Researcher: The target is the UBC core domain of human ubiquitin-conjugating enzyme E2 S.

Target sequence: HIIRLVYKEVTTLTADPPDGIKVFPNEEDLTDLQVTIEGPEGTPYAGGLFRMKLLLGKDFPASPPKGYFLTKIFHPNVGANGEICVNVLKRDWTAELGIRHVLLTIKCLLIHPNPESALNEEAGRLLLENYEEYAARARLLTEIHGG

Starting nanobody, numbered sequentially: QVQLQESGGGLVQPGGSLRLSCAASGFTFSDYYMSWVRQAPGEGREWVSDISKSGGSTYYADSVKGRFTIARDNVKNTLYLLMDSLKSDDTAVYYCARVGWDDEDGRWRIYWGQGTQVTVSS

In silico complex, binder last:
Amino acid sequence: HIIRLVYKEVTTLTADPPDGIKVFPNEEDLTDLQVTIEGPEGTPYAGGLFRMKLLLGKDFPASPPKGYFLTKIFHPNVGANGEICVNVLKRDWTAELGIRHVLLTIKCLLIHPNPESALNEEAGRLLLENYEEYAARARLLTEIHGG
Amino acid sequence: QVQLQESGGGLVQPGGSLRLSCAASGFTFSDYYMSWVRQAPGEGREWVSDISKSGGSTYYADSVKGRFTIARDNVKNTLYLLMDSLKSDDTAVYYCARVGWDDEDGRWRIYWGQGTQVTVSS
């Protein structure tokens, strides 16, 4: 039942993805979803292509997925190991949200980083205190890693 | 036109020191944050250090903290990287970079120097 629901949603996302997002199904493991997100225009991430994965776990959709960037990125809400921290993957998760909503929320996080609860404290501090330095570092890492 | 020219690289023994320079021309140097990036043989590029427009704030990758010092001279339009306690892992081509928003193009632009080779070898 759960595998069938995941298969249907993943098939839909593959055929009709959100703008700037591509979904790559893994035929051998539908619970390990690979995704690319294009850096949004008007951000330091623009022009970058960011690979990530979304791990659904056996209790999905009762439990939220876990998200990780595989491409190195300088962002307040992304930890050193690529872990993505956002409320929709934690206390705000509900079973009705779905994978599409999670991906759109992560894309929006690239547009509107949250410096207040930063996994990357340096990025969060720079964003609050010196936007130009934050943006310069984020842009540089996008150029180095985001291809 | 923006030009960045690195110099000061060379061969040095482990534990040695080098001072890299990057001469800037074609733009108002004091208006821009500047960075050092390095690329080891067969590896991807790695961010090393940033410096604010005035030189008042400096930032370093964990791999170089306590050993490298970034500095700038806004009168001479020159960026520096003072490298102490060099290790074999520091062997790389070192590039200076200007990162900024380009109002005419409506995009972020990065201007790179040509690079200067640093080799740490006994």

Modeller: All structures and changes in binding discussed here are computed predictions, not laboratory measurements.

Researcher: What does Y33D do? The binder's Tyr33, in CDR1, hydrogen-bonds to the target's Asn130 and rests against Glu132 and Glu133.

Modeller: Predicted affinity decreases. The nanobody docks differently, with Asp33 touching and hydrogen-bonding to the target's His1. A carboxylate is probably unwelcome beside the two glutamates of the original site.

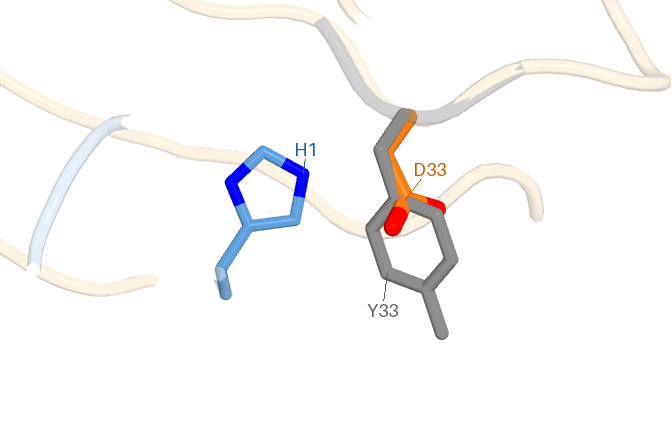
Y33D near target His1, with the old binder overlaid on the new pose; the old side chain is gray, the new one orange and target residues blue. Only one of the repeated predictions is pictured each time, with dashes for its possible hydrogen bonds; the description keeps to bonds found in a majority of the models.

Researcher: In CDR2, Asp50 forms a salt bridge with the target's Arg137 but sits close to the like charge of Glu133. How does D50H fare?

Modeller: Predicted affinity is about the same, so the starting design remains the incumbent. His50 lies against Arg137 without the salt bridge. Losing an attraction and a repulsion together may roughly cancel out.

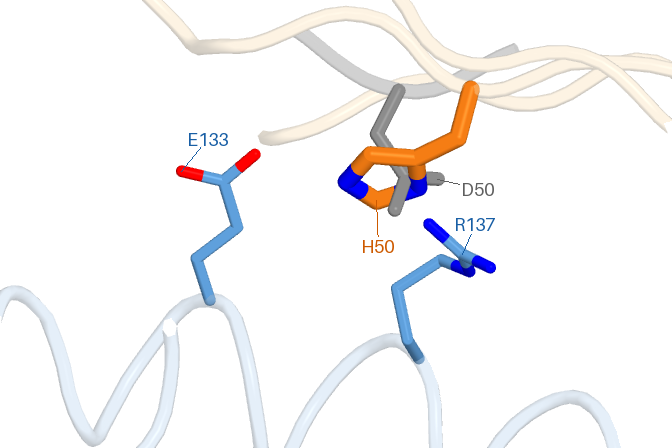
D50H with target Glu133 and Arg137.

Researcher: And Y33S, which removes the ring lying against the target's Glu132 and Glu133?

Modeller: It decreases predicted affinity. Ser33 only grazes the target's Glu133 and Ala136, and the hydrogen bond to Asn130 is gone. Serine seems too short to cover this patch, and new hydrogen bonds from the binder's Ser52 and Trp108 do not compensate.

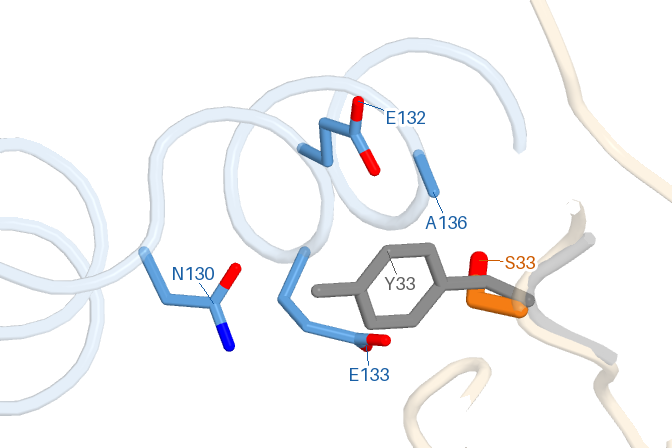
Y33S with target Asn130, Glu132, Glu133 and Ala136.

Researcher: I51K changes a CDR2 residue that has no consistent contact with the target. What happens?

Modeller: There is a decrease in predicted affinity. Lys51 also stays clear of the target, but contacts shift elsewhere: the binder's Trp47, for example, leaves the target's Leu140. This isoleucine usually points into a nanobody's core, so a charge there may disturb the loop's support.

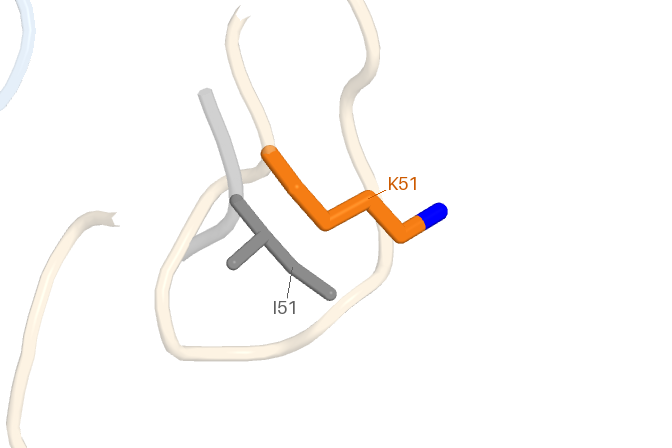
I51K, with no target residue near enough to draw.

Researcher: What about Y33E, replacing the tyrosine that reaches the target's Asn130, Glu132 and Glu133?

Modeller: Predicted affinity decreases sharply, and no reliable docking arrangement emerges. There are no contacts to interpret, though repulsion from the target's glutamates would fit both this variant and Y33D.

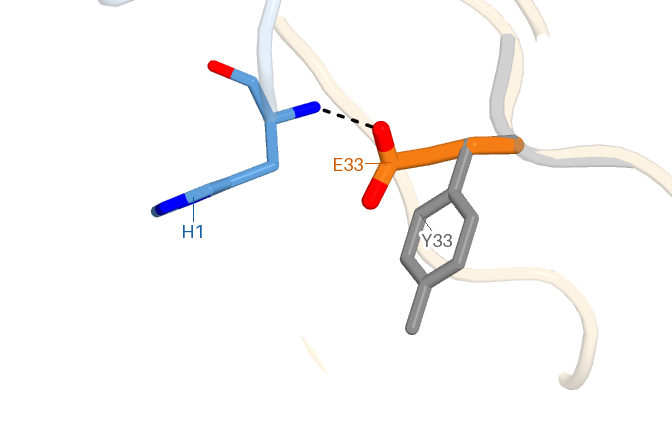
Y33E near target His1, with the old binder overlaid on the new pose.

Researcher: Y33H+I110Y changes that same tyrosine along with Ile110 in CDR3, which touches the target's Arg139, Leu140 and Glu143. What is the result?

Modeller: A large decrease in predicted affinity, with the binder's placement left uncertain. Histidine may cover the acidic patch less well, or tyrosine may crowd position 110, but this variant cannot separate the two mutations.

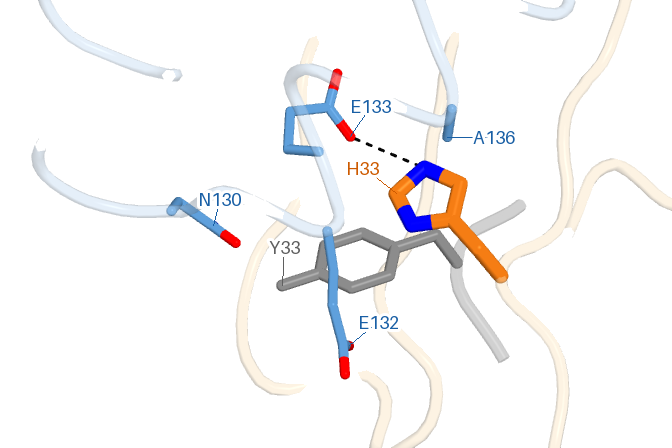
Y33H with target Asn130, Glu132, Glu133 and Ala136.

Researcher: Val99 in CDR3 sits against the target's Ala136, Arg139 and Leu140. What does V99F do?

Modeller: Predicted affinity decreases greatly, and the binder has no dependable position on the target. Valine probably fills a tight space against the helix, where a phenyl ring is too large despite being hydrophobic.

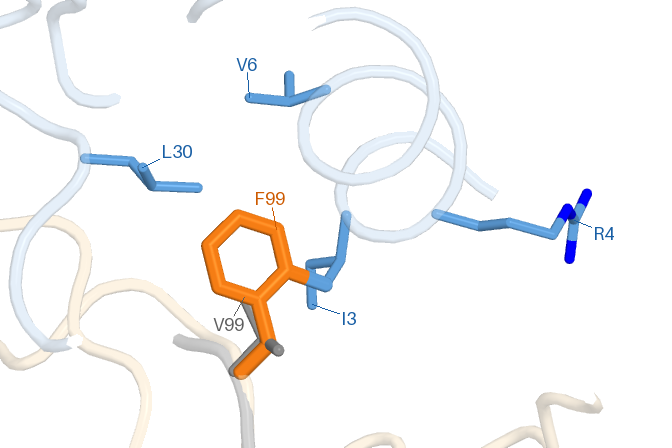
V99F near target Ile3, Arg4, Val6 and Leu30, with the old binder overlaid on the new pose.

Researcher: How about D50Q, at the aspartate beside the target's Arg137 and Glu133?

Modeller: Predicted affinity hardly moves, and the starting design is still the incumbent. Gln50 keeps contact with Arg137, which the binder's Tyr59 now touches too. As with histidine, the salt bridge appears dispensable when the nearby repulsion goes with it.

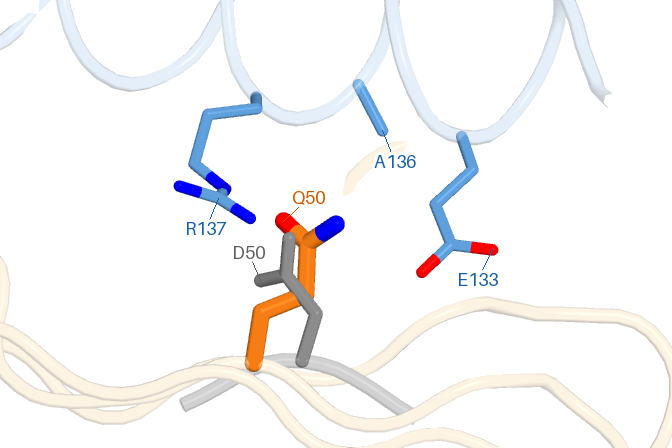
D50Q with target Glu133, Ala136 and Arg137.

Researcher: Arg109 in CDR3 makes no lasting contact with the target. What comes of R109L?

Modeller: Predicted affinity increases, and this variant becomes the incumbent. Leu109 makes no lasting contact either, so the contacts do not explain the gain. One possibility is an effect on the shape of the loop, since its neighbours Trp108 and Ile110 both meet the target.

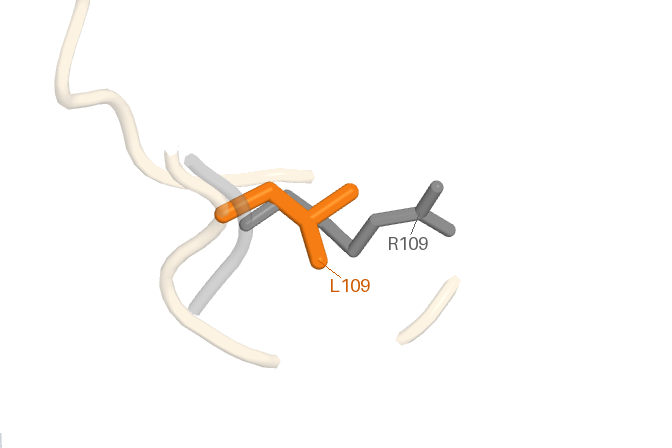
R109L, with no target residue near enough to draw.

Researcher: With R109L carried forward, what does K53E do? Lys53, in CDR2, forms a salt bridge with the target's Glu132.

Modeller: It causes a steep decrease in predicted affinity. Glu53 places a negative charge beside Glu132, and the binder's Val99 loses the target's Leu140. Turning an attraction into a repulsion is the likely cause, with effects that seem to spread into the hydrophobic contacts.

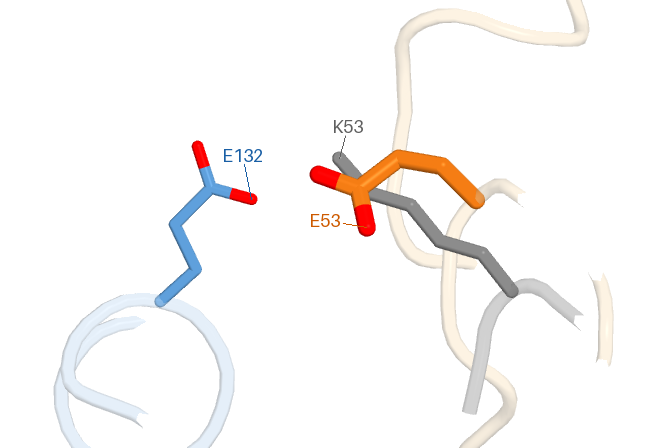
K53E with target Glu132.

Researcher: And K53Y, which offers the target's Glu132 a tyrosine in place of its lysine partner?

Modeller: Predicted affinity decreases. Tyr53 lies against Glu132 and hydrogen-bonds to it, but a neutral donor apparently cannot replace the salt bridge. Both mutations point to the value of a positive charge here, and Lys53 stays.

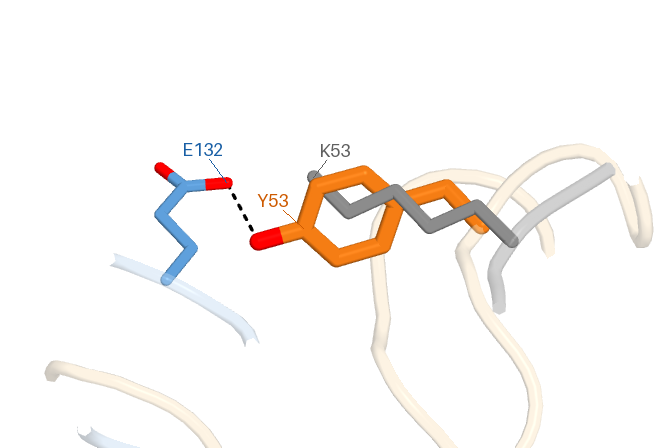
K53Y with target Glu132.

Researcher: In the incumbent, Tyr33 rests on the target's Glu133, and Ala97 in CDR3 just brushes the target's Leu140. How does Y33W+A97I compare?

Modeller: The pair decreases predicted affinity. Trp33 touches and hydrogen-bonds to Glu133, while Ile97 still only brushes Leu140. The binder's Ile110 and Trp112 both lose Leu140, which suggests that added bulk unsettles the packing around it.

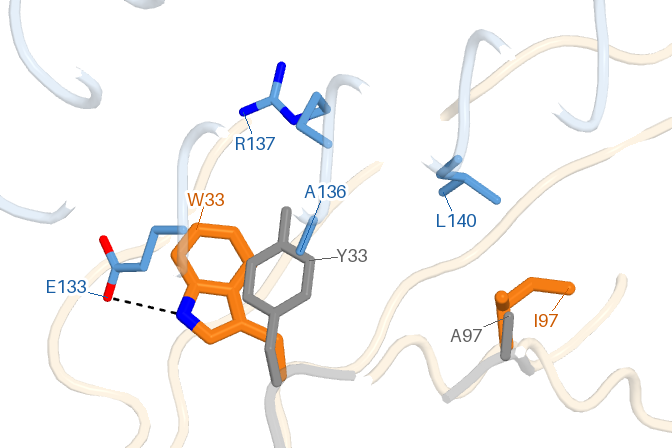
Y33W+A97I with target Glu133, Ala136, Arg137 and Leu140.

Researcher: What about Y33W alone, enlarging the ring that meets the target's Glu133?

Modeller: Predicted affinity is essentially unchanged, so the incumbent keeps Tyr33. Trp33 covers the target's Glu133 and Ala136, and another large aromatic seems acceptable there. That implicates A97I in the previous decrease, at least alongside Trp33.

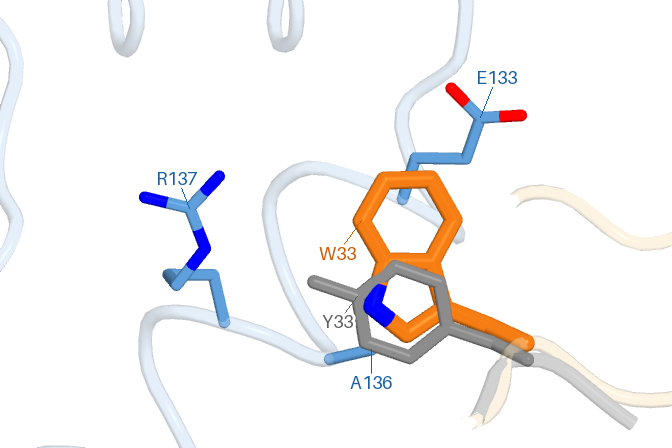
Y33W with target Glu133, Ala136 and Arg137.

Researcher: Tyr59 in CDR2 lies against the target's Leu126 and Glu133, hydrogen-bonding to the latter. What happens with Y59K?

Modeller: Predicted affinity decreases. Lys59 makes only glancing contact with the target's Glu122, Arg125, Glu133 and Arg137, and it leaves Leu126. Despite the nearby glutamates, this position probably needs a broad ring against the leucine more than it needs a positive charge.

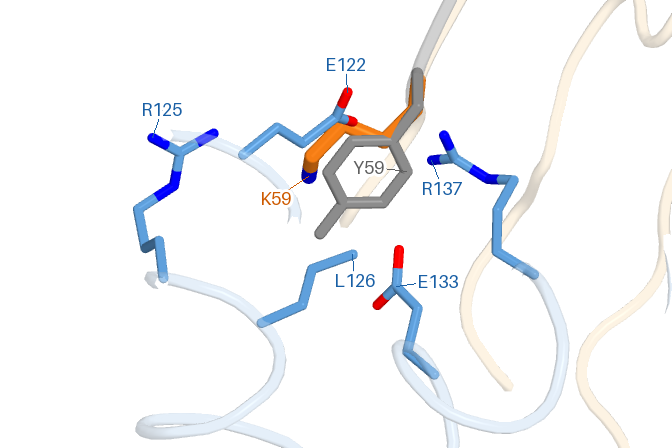
Y59K with target Glu122, Arg125, Leu126, Glu133 and Arg137.

Researcher: Y59W+I110V replaces that tyrosine and also shortens Ile110, which touches the target's Arg139, Leu140 and Glu143. How does it fare?

Modeller: Predicted affinity increases slightly, and both mutations join R109L in the incumbent. Trp59 spans the target's Leu126, Asn130 and Glu133, while Val110 keeps Leu140 and Glu143 but gives up Arg139. The wider ring may help, though a few framework contacts are lost and neither mutation can take the credit alone.

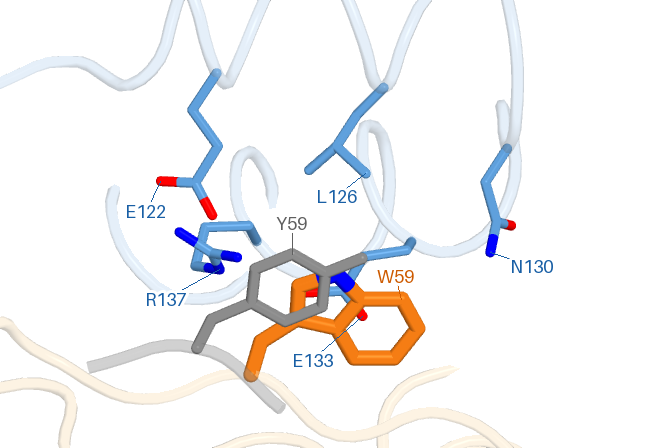
Y59W with target Glu122, Leu126, Asn130, Glu133 and Arg137.

Researcher: What does W59Y do, taking the tryptophan off the target's Leu126, Asn130 and Glu133 while the binder keeps Val110?

Modeller: Predicted affinity stays about level, and the incumbent retains Trp59. Tyr59 touches the target's Glu122 and Leu126 and hydrogen-bonds to Glu133. Either aromatic appears to serve, so the earlier slight gain cannot be pinned on tryptophan.

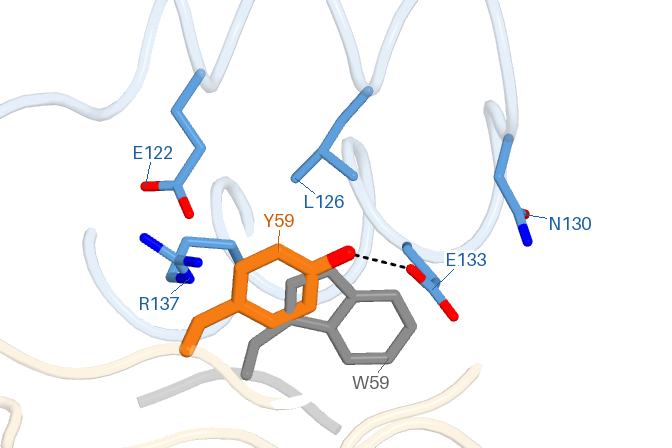
W59Y with target Glu122, Leu126, Asn130, Glu133 and Arg137.

Researcher: In this incumbent, Tyr33 hydrogen-bonds to the target's Asn130 and lies against Glu132 and Glu133. What about Y33R?

Modeller: Predicted affinity increases, and the mutation is kept. Arg33 runs along the target's Glu133 and Ala136 and forms a salt bridge with Glu133, while the binder's Val37 and Trp47 gain contact with the target's Leu140. Arginine probably suits this spot because it combines the reach of a large side chain with a charge complementary to the acidic patch.

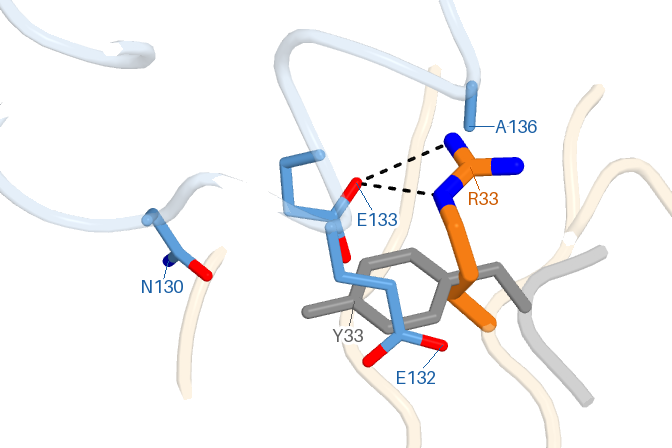
Y33R with target Asn130, Glu132, Glu133 and Ala136.

Researcher: Which design comes out best overall?

Modeller: The one carrying Y33R+Y59W+R109L+I110V. Its predicted affinity is far higher than that of the starting design, and its interface is modelled with confidence.

Its sequence: QVQLQESGGGLVQPGGSLRLSCAASGFTFSDYRMSWVRQAPGEGREWVSDISKSGGSTWYADSVKGRFTIARDNVKNTLYLLMDSLKSDDTAVYYCARVGWDDEDGRWLVYWGQGTQVTVSS

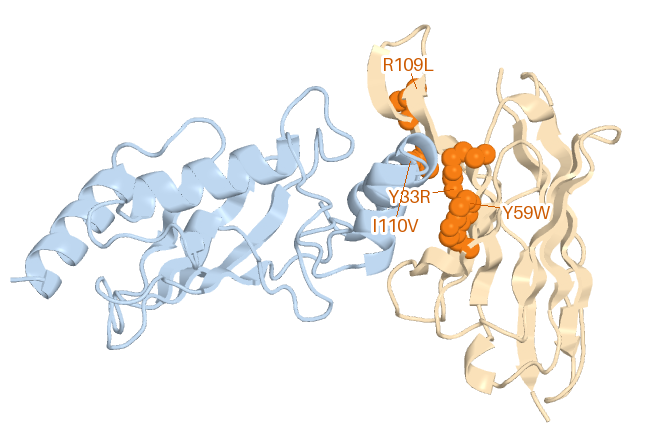
The whole final complex, with the target pale blue, the binder pale orange and the side chains changed by Y33R+Y59W+R109L+I110V as orange spheres.

Researcher: What does this target want from a binder?

Modeller: The predictions favor positive charges facing the target's acidic pair, with the binder's Lys53 at Glu132 and Arg33 at Glu133. Large aromatics are tolerated at position 33, though arginine does better than tyrosine. At binder position 59 they favor an aromatic, either tyrosine or tryptophan, against the target's Leu126. Position 50 is more forgiving, accepting aspartate, histidine or glutamine beside the target's Arg137.

Further along the helix, the modelled interface is largely hydrophobic. The binder's Val37, Trp47, Val99 and Trp112 surround the target's Leu140, and its Trp108 meets the target's Pro44, Ala135 and Arg139. Of those binder residues, only Val99 is probed by a mutation, and it appears to need to stay compact. Valine or isoleucine serves at position 110, and leucine is favored over arginine at 109 for reasons the contacts do not reveal.

The predictions disfavor acidic side chains at binder positions 33 and 53, serine at 33, tyrosine at 53, lysine at 51 or 59, and extra bulk at 99 and probably at 97.